# Fitting a minibinder to a bacterial antibiotic biosynthesis monooxygenase

How can a small protein grip a surface that offers few large hydrophobic side chains? This site on a bacterial antibiotic biosynthesis monooxygenase posed that problem. It consisted mainly of a helix bearing glutamates, a proline and alanines, followed by a loop with accessible backbone groups. Charged, nonpolar and hydrogen-bonding surfaces therefore lay close together.

Target sequence: MVARVWHGWTTLANADAYERLLREEVFPEIAAKGVAGYRGIYLLRRPPGTAEVEFVTVMWFDTWDAVRQFAGEDYERAYVPPKAQALLARYDTRSQHYEVRERLAY

Starting binder sequence: SEDEALKNYVRQFAESFGFPKRVFKFAFDYLRKNFDKMNDKEMDKLIKKAKKMIKDLSKKERKRAKKGLRRMKKYFKKFKKRILERRRRRAQQ

Predicted structure:
Amino acid sequence: MVARVWHGWTTLANADAYERLLREEVFPEIAAKGVAGYRGIYLLRRPPGTAEVEFVTVMWFDTWDAVRQFAGEDYERAYVPPKAQALLARYDTRSQHYEVRERLAY
Amino acid sequence: SEDEALKNYVRQFAESFGFPKRVFKFAFDYLRKNFDKMNDKEMDKLIKKAKKMIKDLSKKERKRAKKGLRRMKKYFKKFKKRILERRRRRAQQ
């Protein structure tokens, strides 16, 4: 199992609109790609303690082949749609990938 | 597998727009059983049936679920195209 991690930051004013864009447009478009080894996504939002609001996405894939099906051969390159770019103050241009070594669920 | 990809597709809309479990199951089963003949007309039939299954939800919940059903229809053509392309590539190997 492979985790694909990405970070993005909005202003306070854009945070709710960005989250809605992700939930209602971006995540459905990702699902529409139909990658068989794609298992899901966590959207994390850090409580504000500054002028910016931090978001993290964690995607789960069964294999490196599933990651490449999703992201292409240069799989670290992040795709950030124009609508998302309009709402983000800054963001990762490359996503970080990790092989999952242990997962405990209680 | 194609079933797992379809389930994940429907699940994303169910989670994003608040489909009850019965609507998720109905939509997945309908799309799985009718996959090859699915078009906009068949999607409209699915949505009409699903709307009857959410009448007991609050007005706010129904509005959100109806939006999700329309979004699921919007993206389904692209999803189906990608699945059919994968079928073609496997048949050529």

The 93-residue binder met the site with its helices 1 and 4. Each variant was made from, and compared with, the best design up to that point, called the baseline. All structures and outcomes here come from computed predictions, not from laboratory measurements.

## 1. R71->Y

The edit R71->Y, in binder helix 4, left predicted affinity about the same. The arginine had only grazed the target's E24 and E25, whereas the tyrosine rested against E24. An aromatic ring beside that glutamate apparently added little, and the starting design remained the baseline.

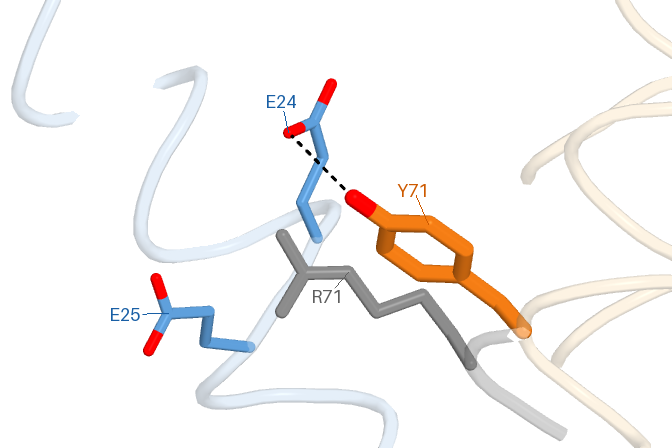
R71->Y is shown with the old side chain in gray, the new one in orange, and target residues E24 and E25 in blue. These views use one predicted model apiece and draw its polar contacts as dashes; the text counts only contacts that most of the models share.

## 2. F79->R

With F79->R in helix 4, the binder was less likely to bind, by the model. The phenylalanine had covered the target's A32 and G34, small residues that let a flat ring approach the backbone. The arginine could not be placed reliably, so its contacts were unknown, although a flexible, charged side chain is plausibly a poor substitute on such a surface. F79 stayed.

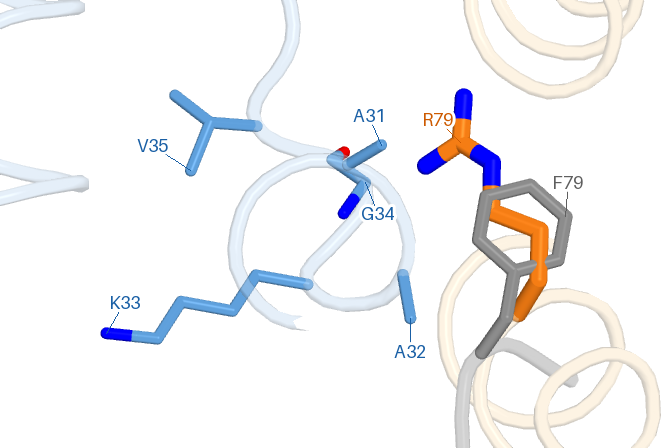
The binder edit F79->R is shown beside target residues A31 through V35.

## 3. R71->E

Reversing a charge with R71->E made no appreciable difference to predicted affinity. The arginine's faint contact with target E24 and E25 gave way to no consistent contact, while binder Y75 gained one with target A32. A glutamate near other glutamates risks repulsion, but this one may have stayed too far away to matter. The baseline was unchanged.

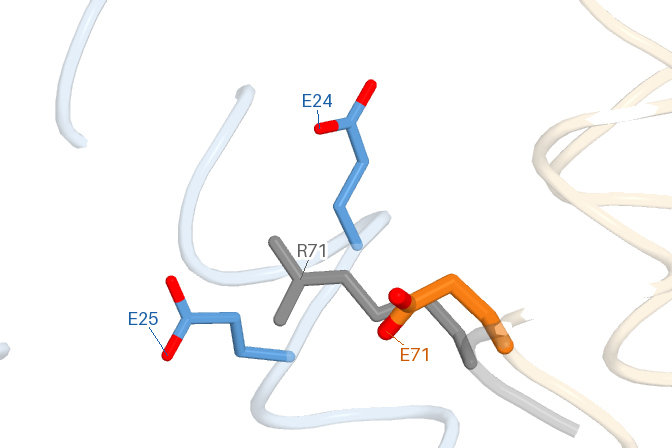
The binder edit R71->E is shown with target E24 and E25.

## 4. K78->Q

The helix 4 variant K78->Q was about as likely to bind as the baseline, by the model. The lysine had lain against target E29 and formed a salt bridge with it. The glutamine's placement was uncertain, but a neutral amide cannot form that bridge, which suggests that the charge pair was dispensable. The edit was not kept.

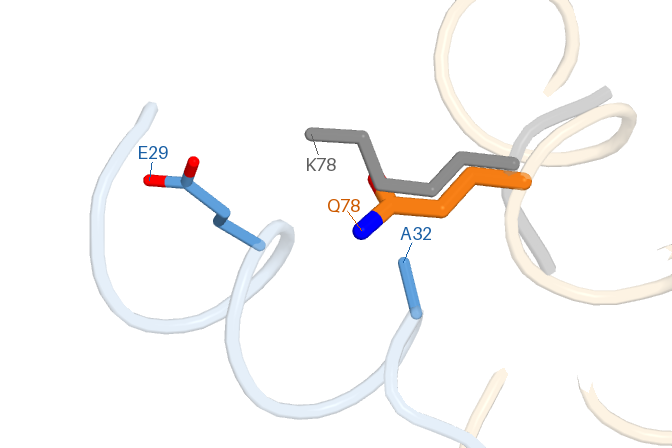
Target E29 and A32 are drawn next to the binder edit K78->Q.

## 5. Y75->F

Removing a hydroxyl from helix 4 with Y75->F was expected to reduce affinity. The tyrosine had sat against target P28 and E29, and aromatic rings often pair well with proline. Phenylalanine keeps the ring, so the hydroxyl may have mattered, but the variant's modelled arrangement was too uncertain to show how. Y75 was retained.

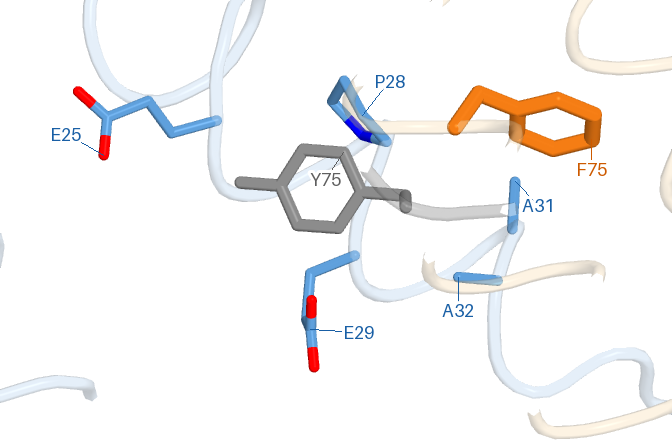
The Y75->F variant is laid onto the earlier design's pose, with target E25, P28, E29, A31 and A32 drawn.

## 6. R82->N

The edit R82->N, farther along helix 4, was expected to enhance affinity greatly. Arginine had simply leaned on target K33. Asparagine kept that contact and added a hydrogen bond to the backbone of target A32.

Near the end of a helix, backbone carbonyls often lack their usual partners, and a short amide can donate a hydrogen bond to one with little loss of flexibility. That probably helped here, as may the removal of a positive charge beside the target's lysine. This variant became the baseline.

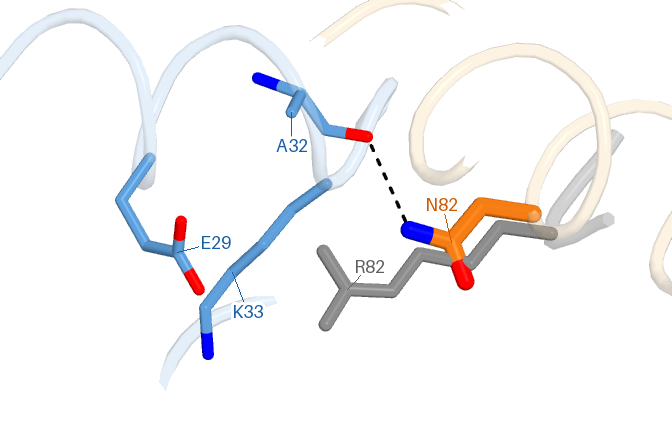
The binder edit R82->N is shown with target E29, A32 and K33.

## 7. Y75->R

By the model, Y75->R made the new baseline less likely to bind. Arginine still touched target P28 but lost the tyrosine's contact with E29, despite its complementary charge. Two contacts present in this baseline also disappeared: binder R71's salt bridge to target E24, and binder K78's contact with target A32.

Gains in helix 1, where Q12 reached target P28 and S16 touched target R23 and hydrogen-bonded to its backbone, did not compensate. Since phenylalanine had also fared worse, the position seemed to favor tyrosine's combination of ring and hydroxyl. Y75 stayed.

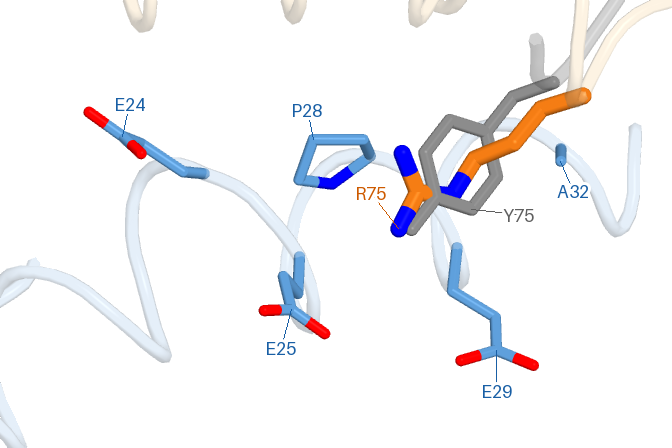
The binder edit Y75->R is shown among target E24, E25, P28, E29 and A32.

## 8. A5->M

Predicted affinity held steady with A5->M in helix 1. Alanine had touched target G34, and the longer methionine met A36 instead. Binder N82 gained a hydrogen bond to the backbone of target K33, while binder R86 lost its bond to G34. These exchanges along the loop may have cancelled out, and the edit was not carried forward.

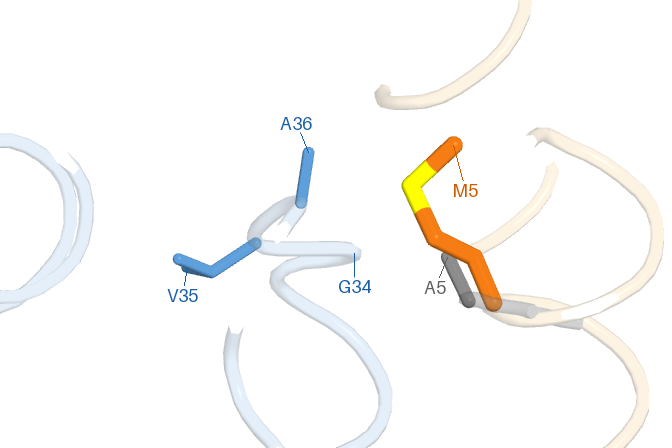
The binder edit A5->M is shown beside target G34, V35 and A36.

## 9. R71->I

The variant R71->I was more likely to bind, by the model. It gave up the arginine's salt bridge with target E24, and the isoleucine nestled against both E24 and P28. Exposed salt bridges often yield little because water competes for both charges. A branched hydrocarbon spanning the proline ring and the glutamate's carbon stem plausibly offered more, whereas the earlier tyrosine had reached only E24. The baseline now carried I71 and N82.

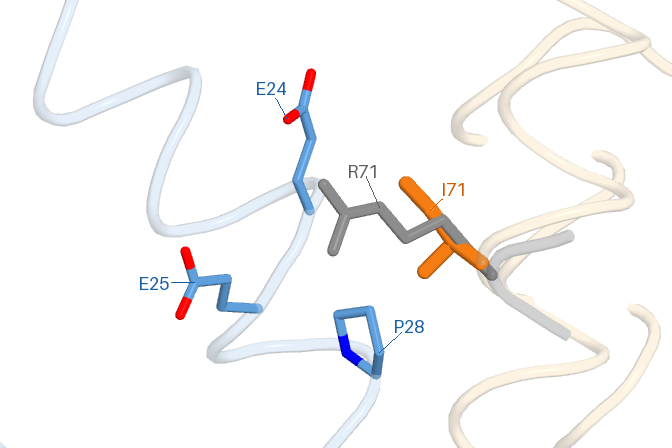
Target E24, E25 and P28 are drawn around the binder edit R71->I.

## 10. I71->H

A large reduction in affinity was expected from I71->H. Histidine stayed against target E24 and hydrogen-bonded to its backbone, but lost the contact with P28. Binder R64 also came close to the like-charged target R23. The lost nonpolar contact and possible repulsion apparently outweighed the new hydrogen bond, and I71 remained.

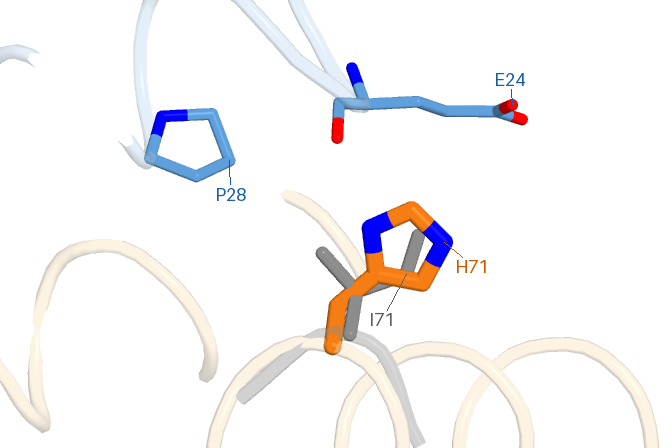
The binder edit I71->H is shown with target E24 and P28.

## 11. Y9->F

In helix 1, Y9->F had essentially no effect on predicted affinity. Both rings lay over target A31 and A32, suggesting that contact with these alanines needed no hydroxyl. The same substitution had been unfavorable at binder position 75, so a hydroxyl's value depends on its surroundings. The baseline kept Y9.

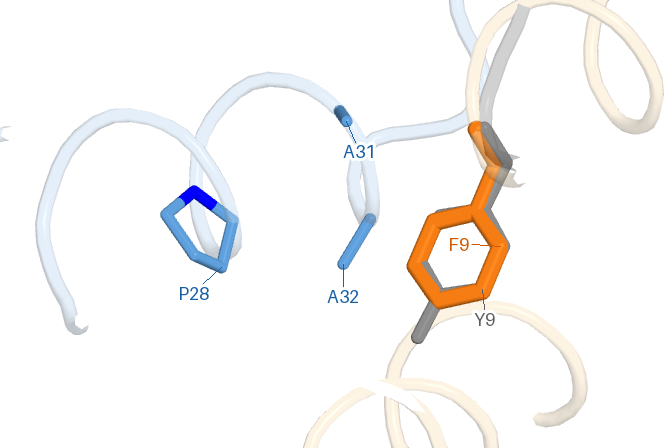
The binder edit Y9->F is shown beside target P28, A31 and A32.

## 12. N82->L

The edit N82->L was expected to reduce affinity. Leucine preserved the contact with target K33 but lost the hydrogen bond to the A32 backbone. Because leucine roughly resembles asparagine in shape while lacking its polar atoms, the comparison supported a role for that bond. N82 was retained.

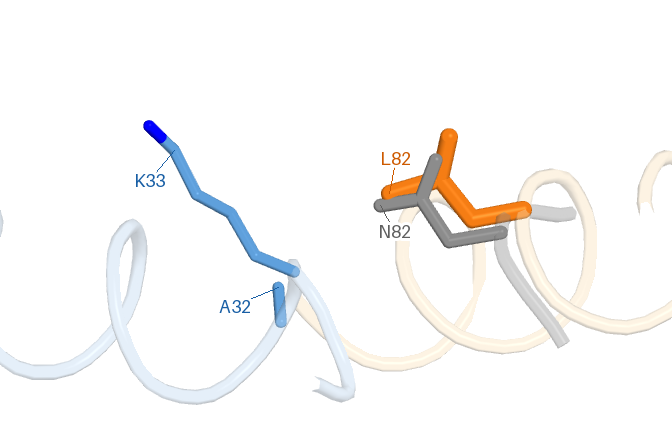
Target A32 and K33 are drawn beside the binder edit N82->L.

## 13. I71->V

Shortening a side chain by one carbon with I71->V left the binder less likely to bind, by the model. Valine reached target P28 but no longer E24. Elsewhere, binder K67 settled against E24, and binder R86 lost its hydrogen bond to the target's K33 backbone. Histidine and valine had each kept a different half of isoleucine's footprint, which suggests that spanning both residues mattered. I71 stayed.

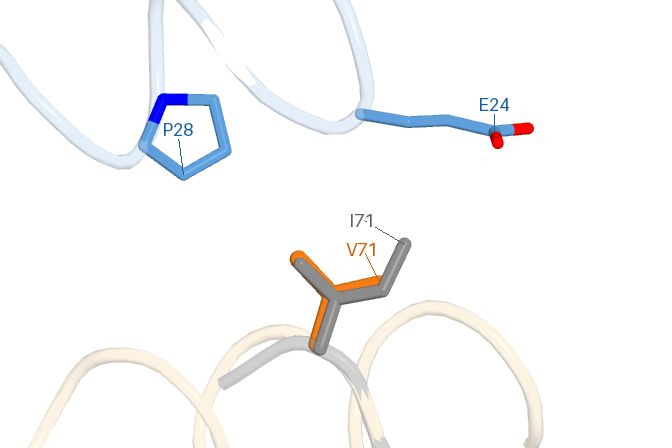
The binder edit I71->V is shown with target E24 and P28.

## 14. S1->Q

At the binder's N-terminus, S1->Q was neutral for predicted affinity. Serine and glutamine alike only brushed target A36, and a new contact between binder K67 and target E24 brought no evident benefit. This loop position was probably too peripheral to contribute, and the baseline stood.

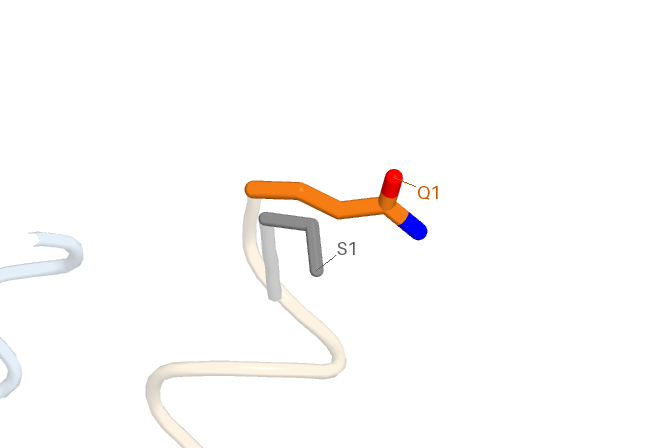
The binder edit S1->Q is shown with no target residue near enough to be drawn.

## 15. K78->Y

The model found K78->Y about as likely to bind as the baseline. Tyrosine kept the lysine's contact with target A32 but gave up both the packing and the salt bridge with E29. As with glutamine earlier, removing the charge carried no clear cost, again implying a tolerant position. The edit was not adopted.

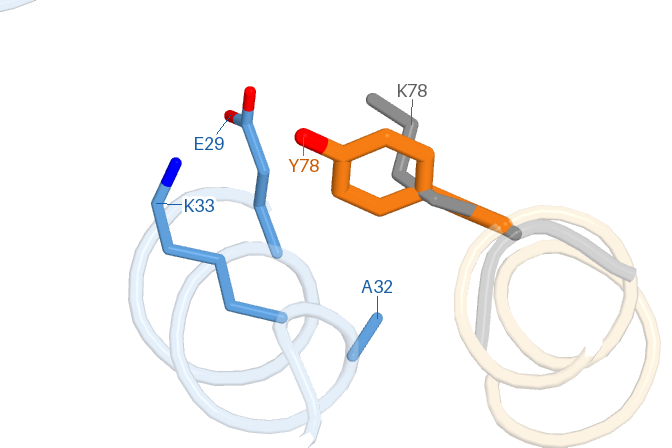
The binder edit K78->Y is shown near target E29, A32 and K33.

## 16. F17->W

Enlarging a helix 1 ring with F17->W left expected affinity much as it was. Phenylalanine had skimmed target R23 and E24, while tryptophan lay more fully against them. Covering flexible, charged residues may gain only as much as it costs to displace their water. F17 remained.

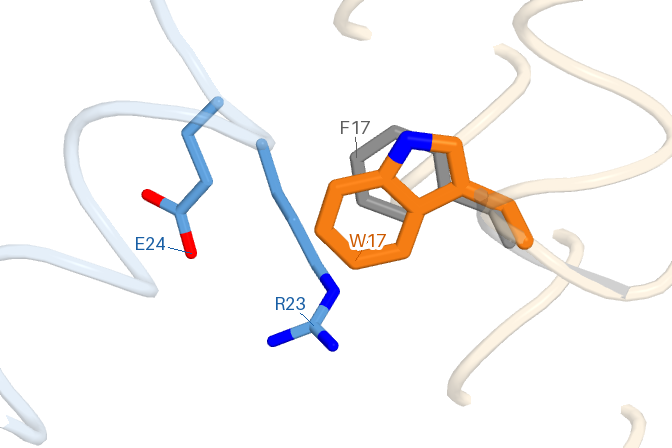
Target R23 and E24 are drawn with the binder edit F17->W.

## 17. N82->D

With N82->D, the binder was far less likely to bind, by the model. Aspartate still touched target K33, but the hydrogen bond to the A32 backbone vanished. Binder Q12 also traded its contact with target A31 for a hydrogen bond to the F27 backbone, and binder K67 moved against target E24.

Charged aspartate has nearly asparagine's shape but cannot donate a hydrogen bond. It would also bring negative charge near the carbonyls at the helix end, which may explain why it fared worse than leucine. N82 was kept.

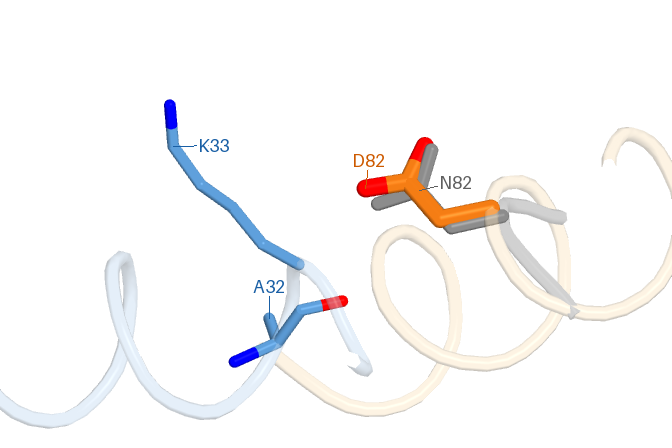
The binder edit N82->D is shown with target A32 and K33.

## 18. R86->K

Late in helix 4, R86->K produced no clear change in predicted affinity. Arginine had hydrogen-bonded to the backbone of target K33 and G34, and lysine reached only K33. A positive donor at the end of the target helix may have been sufficient without the G34 bond. The baseline retained R86.

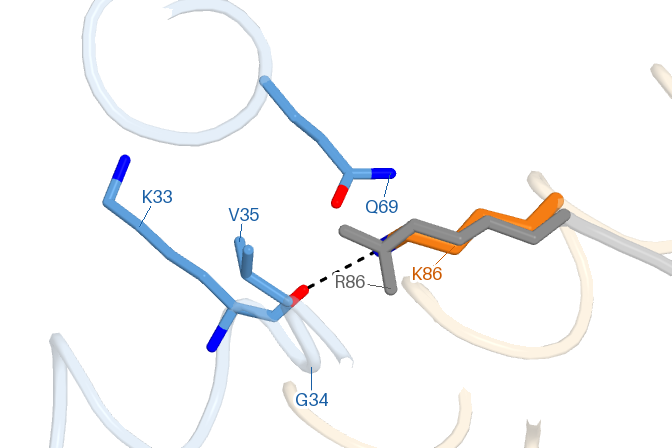
The binder edit R86->K is shown with target K33, G34, V35 and Q69.

## 19. I83->S

The helix 4 edit I83->S was expected to leave affinity about level. Isoleucine had made only glancing contact with target G34, and serine made no lasting contact. Binder R86 came to rest against G34, while binder N82 lost its packing against target K33 but kept its backbone hydrogen bond. This fitted the idea that the bond was N82's more important contribution. The edit was not kept.

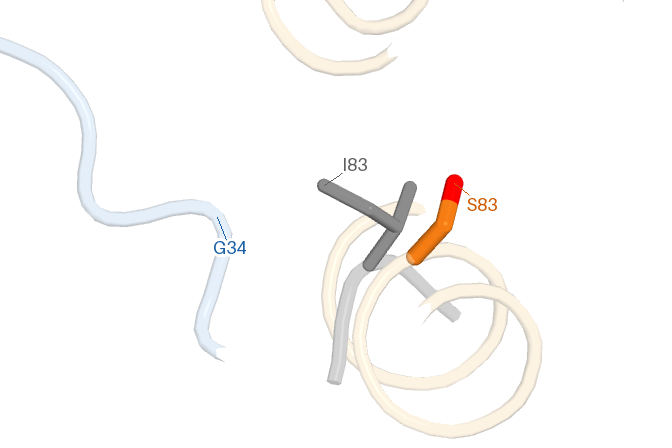
The binder edit I83->S is shown beside target G34.

## The resulting design

The best design overall was variant 9, which combined R82->N and R71->I. By the model, it was far more likely to bind than the starting design, and its interface was predicted with confidence.

Final binder sequence: SEDEALKNYVRQFAESFGFPKRVFKFAFDYLRKNFDKMNDKEMDKLIKKAKKMIKDLSKKERKRAKKGLRIMKKYFKKFKKNILERRRRRAQQ

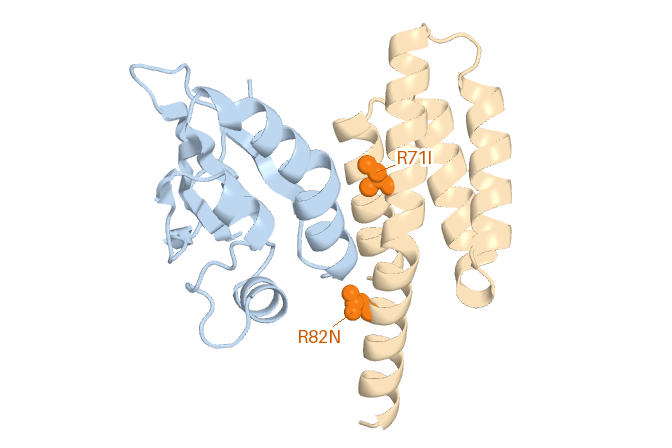
The whole final complex is shown with the target in pale blue, the binder in pale orange, and the side chains changed by R71->I and R82->N as orange spheres.

## What this target wants from a binder

The predictions pointed most clearly to binder helix 4. At position 82, they favored a short, neutral hydrogen-bond donor, asparagine, directed at the backbone of target A32. At position 71, they favored isoleucine, a nonpolar side chain able to span target E24 and P28. They also favored keeping Y75 over target P28 and E29, and F79 over target A32 and G34.

Binder helix 1 supplied the other side of the modelled interface. Its Y9, Q12 and F13 covered target F27, P28, A31 and A32, its N8 bonded to the backbone of target Y38, and its E4 paired with target R39. Of these binder residues only Y9 was varied, so the needs of the others remained untested. Binder positions 1, 5, 9, 17, 78, 83 and 86 tolerated the substitutions tried without benefiting from them.

The predictions argued against aspartate, leucine or arginine at binder position 82, histidine or valine in place of I71, phenylalanine or arginine at 75, and arginine at 79. Despite the site's glutamates, they favored a close nonpolar fit around the target's proline and a well-placed bond to its backbone over simply matching opposite charges.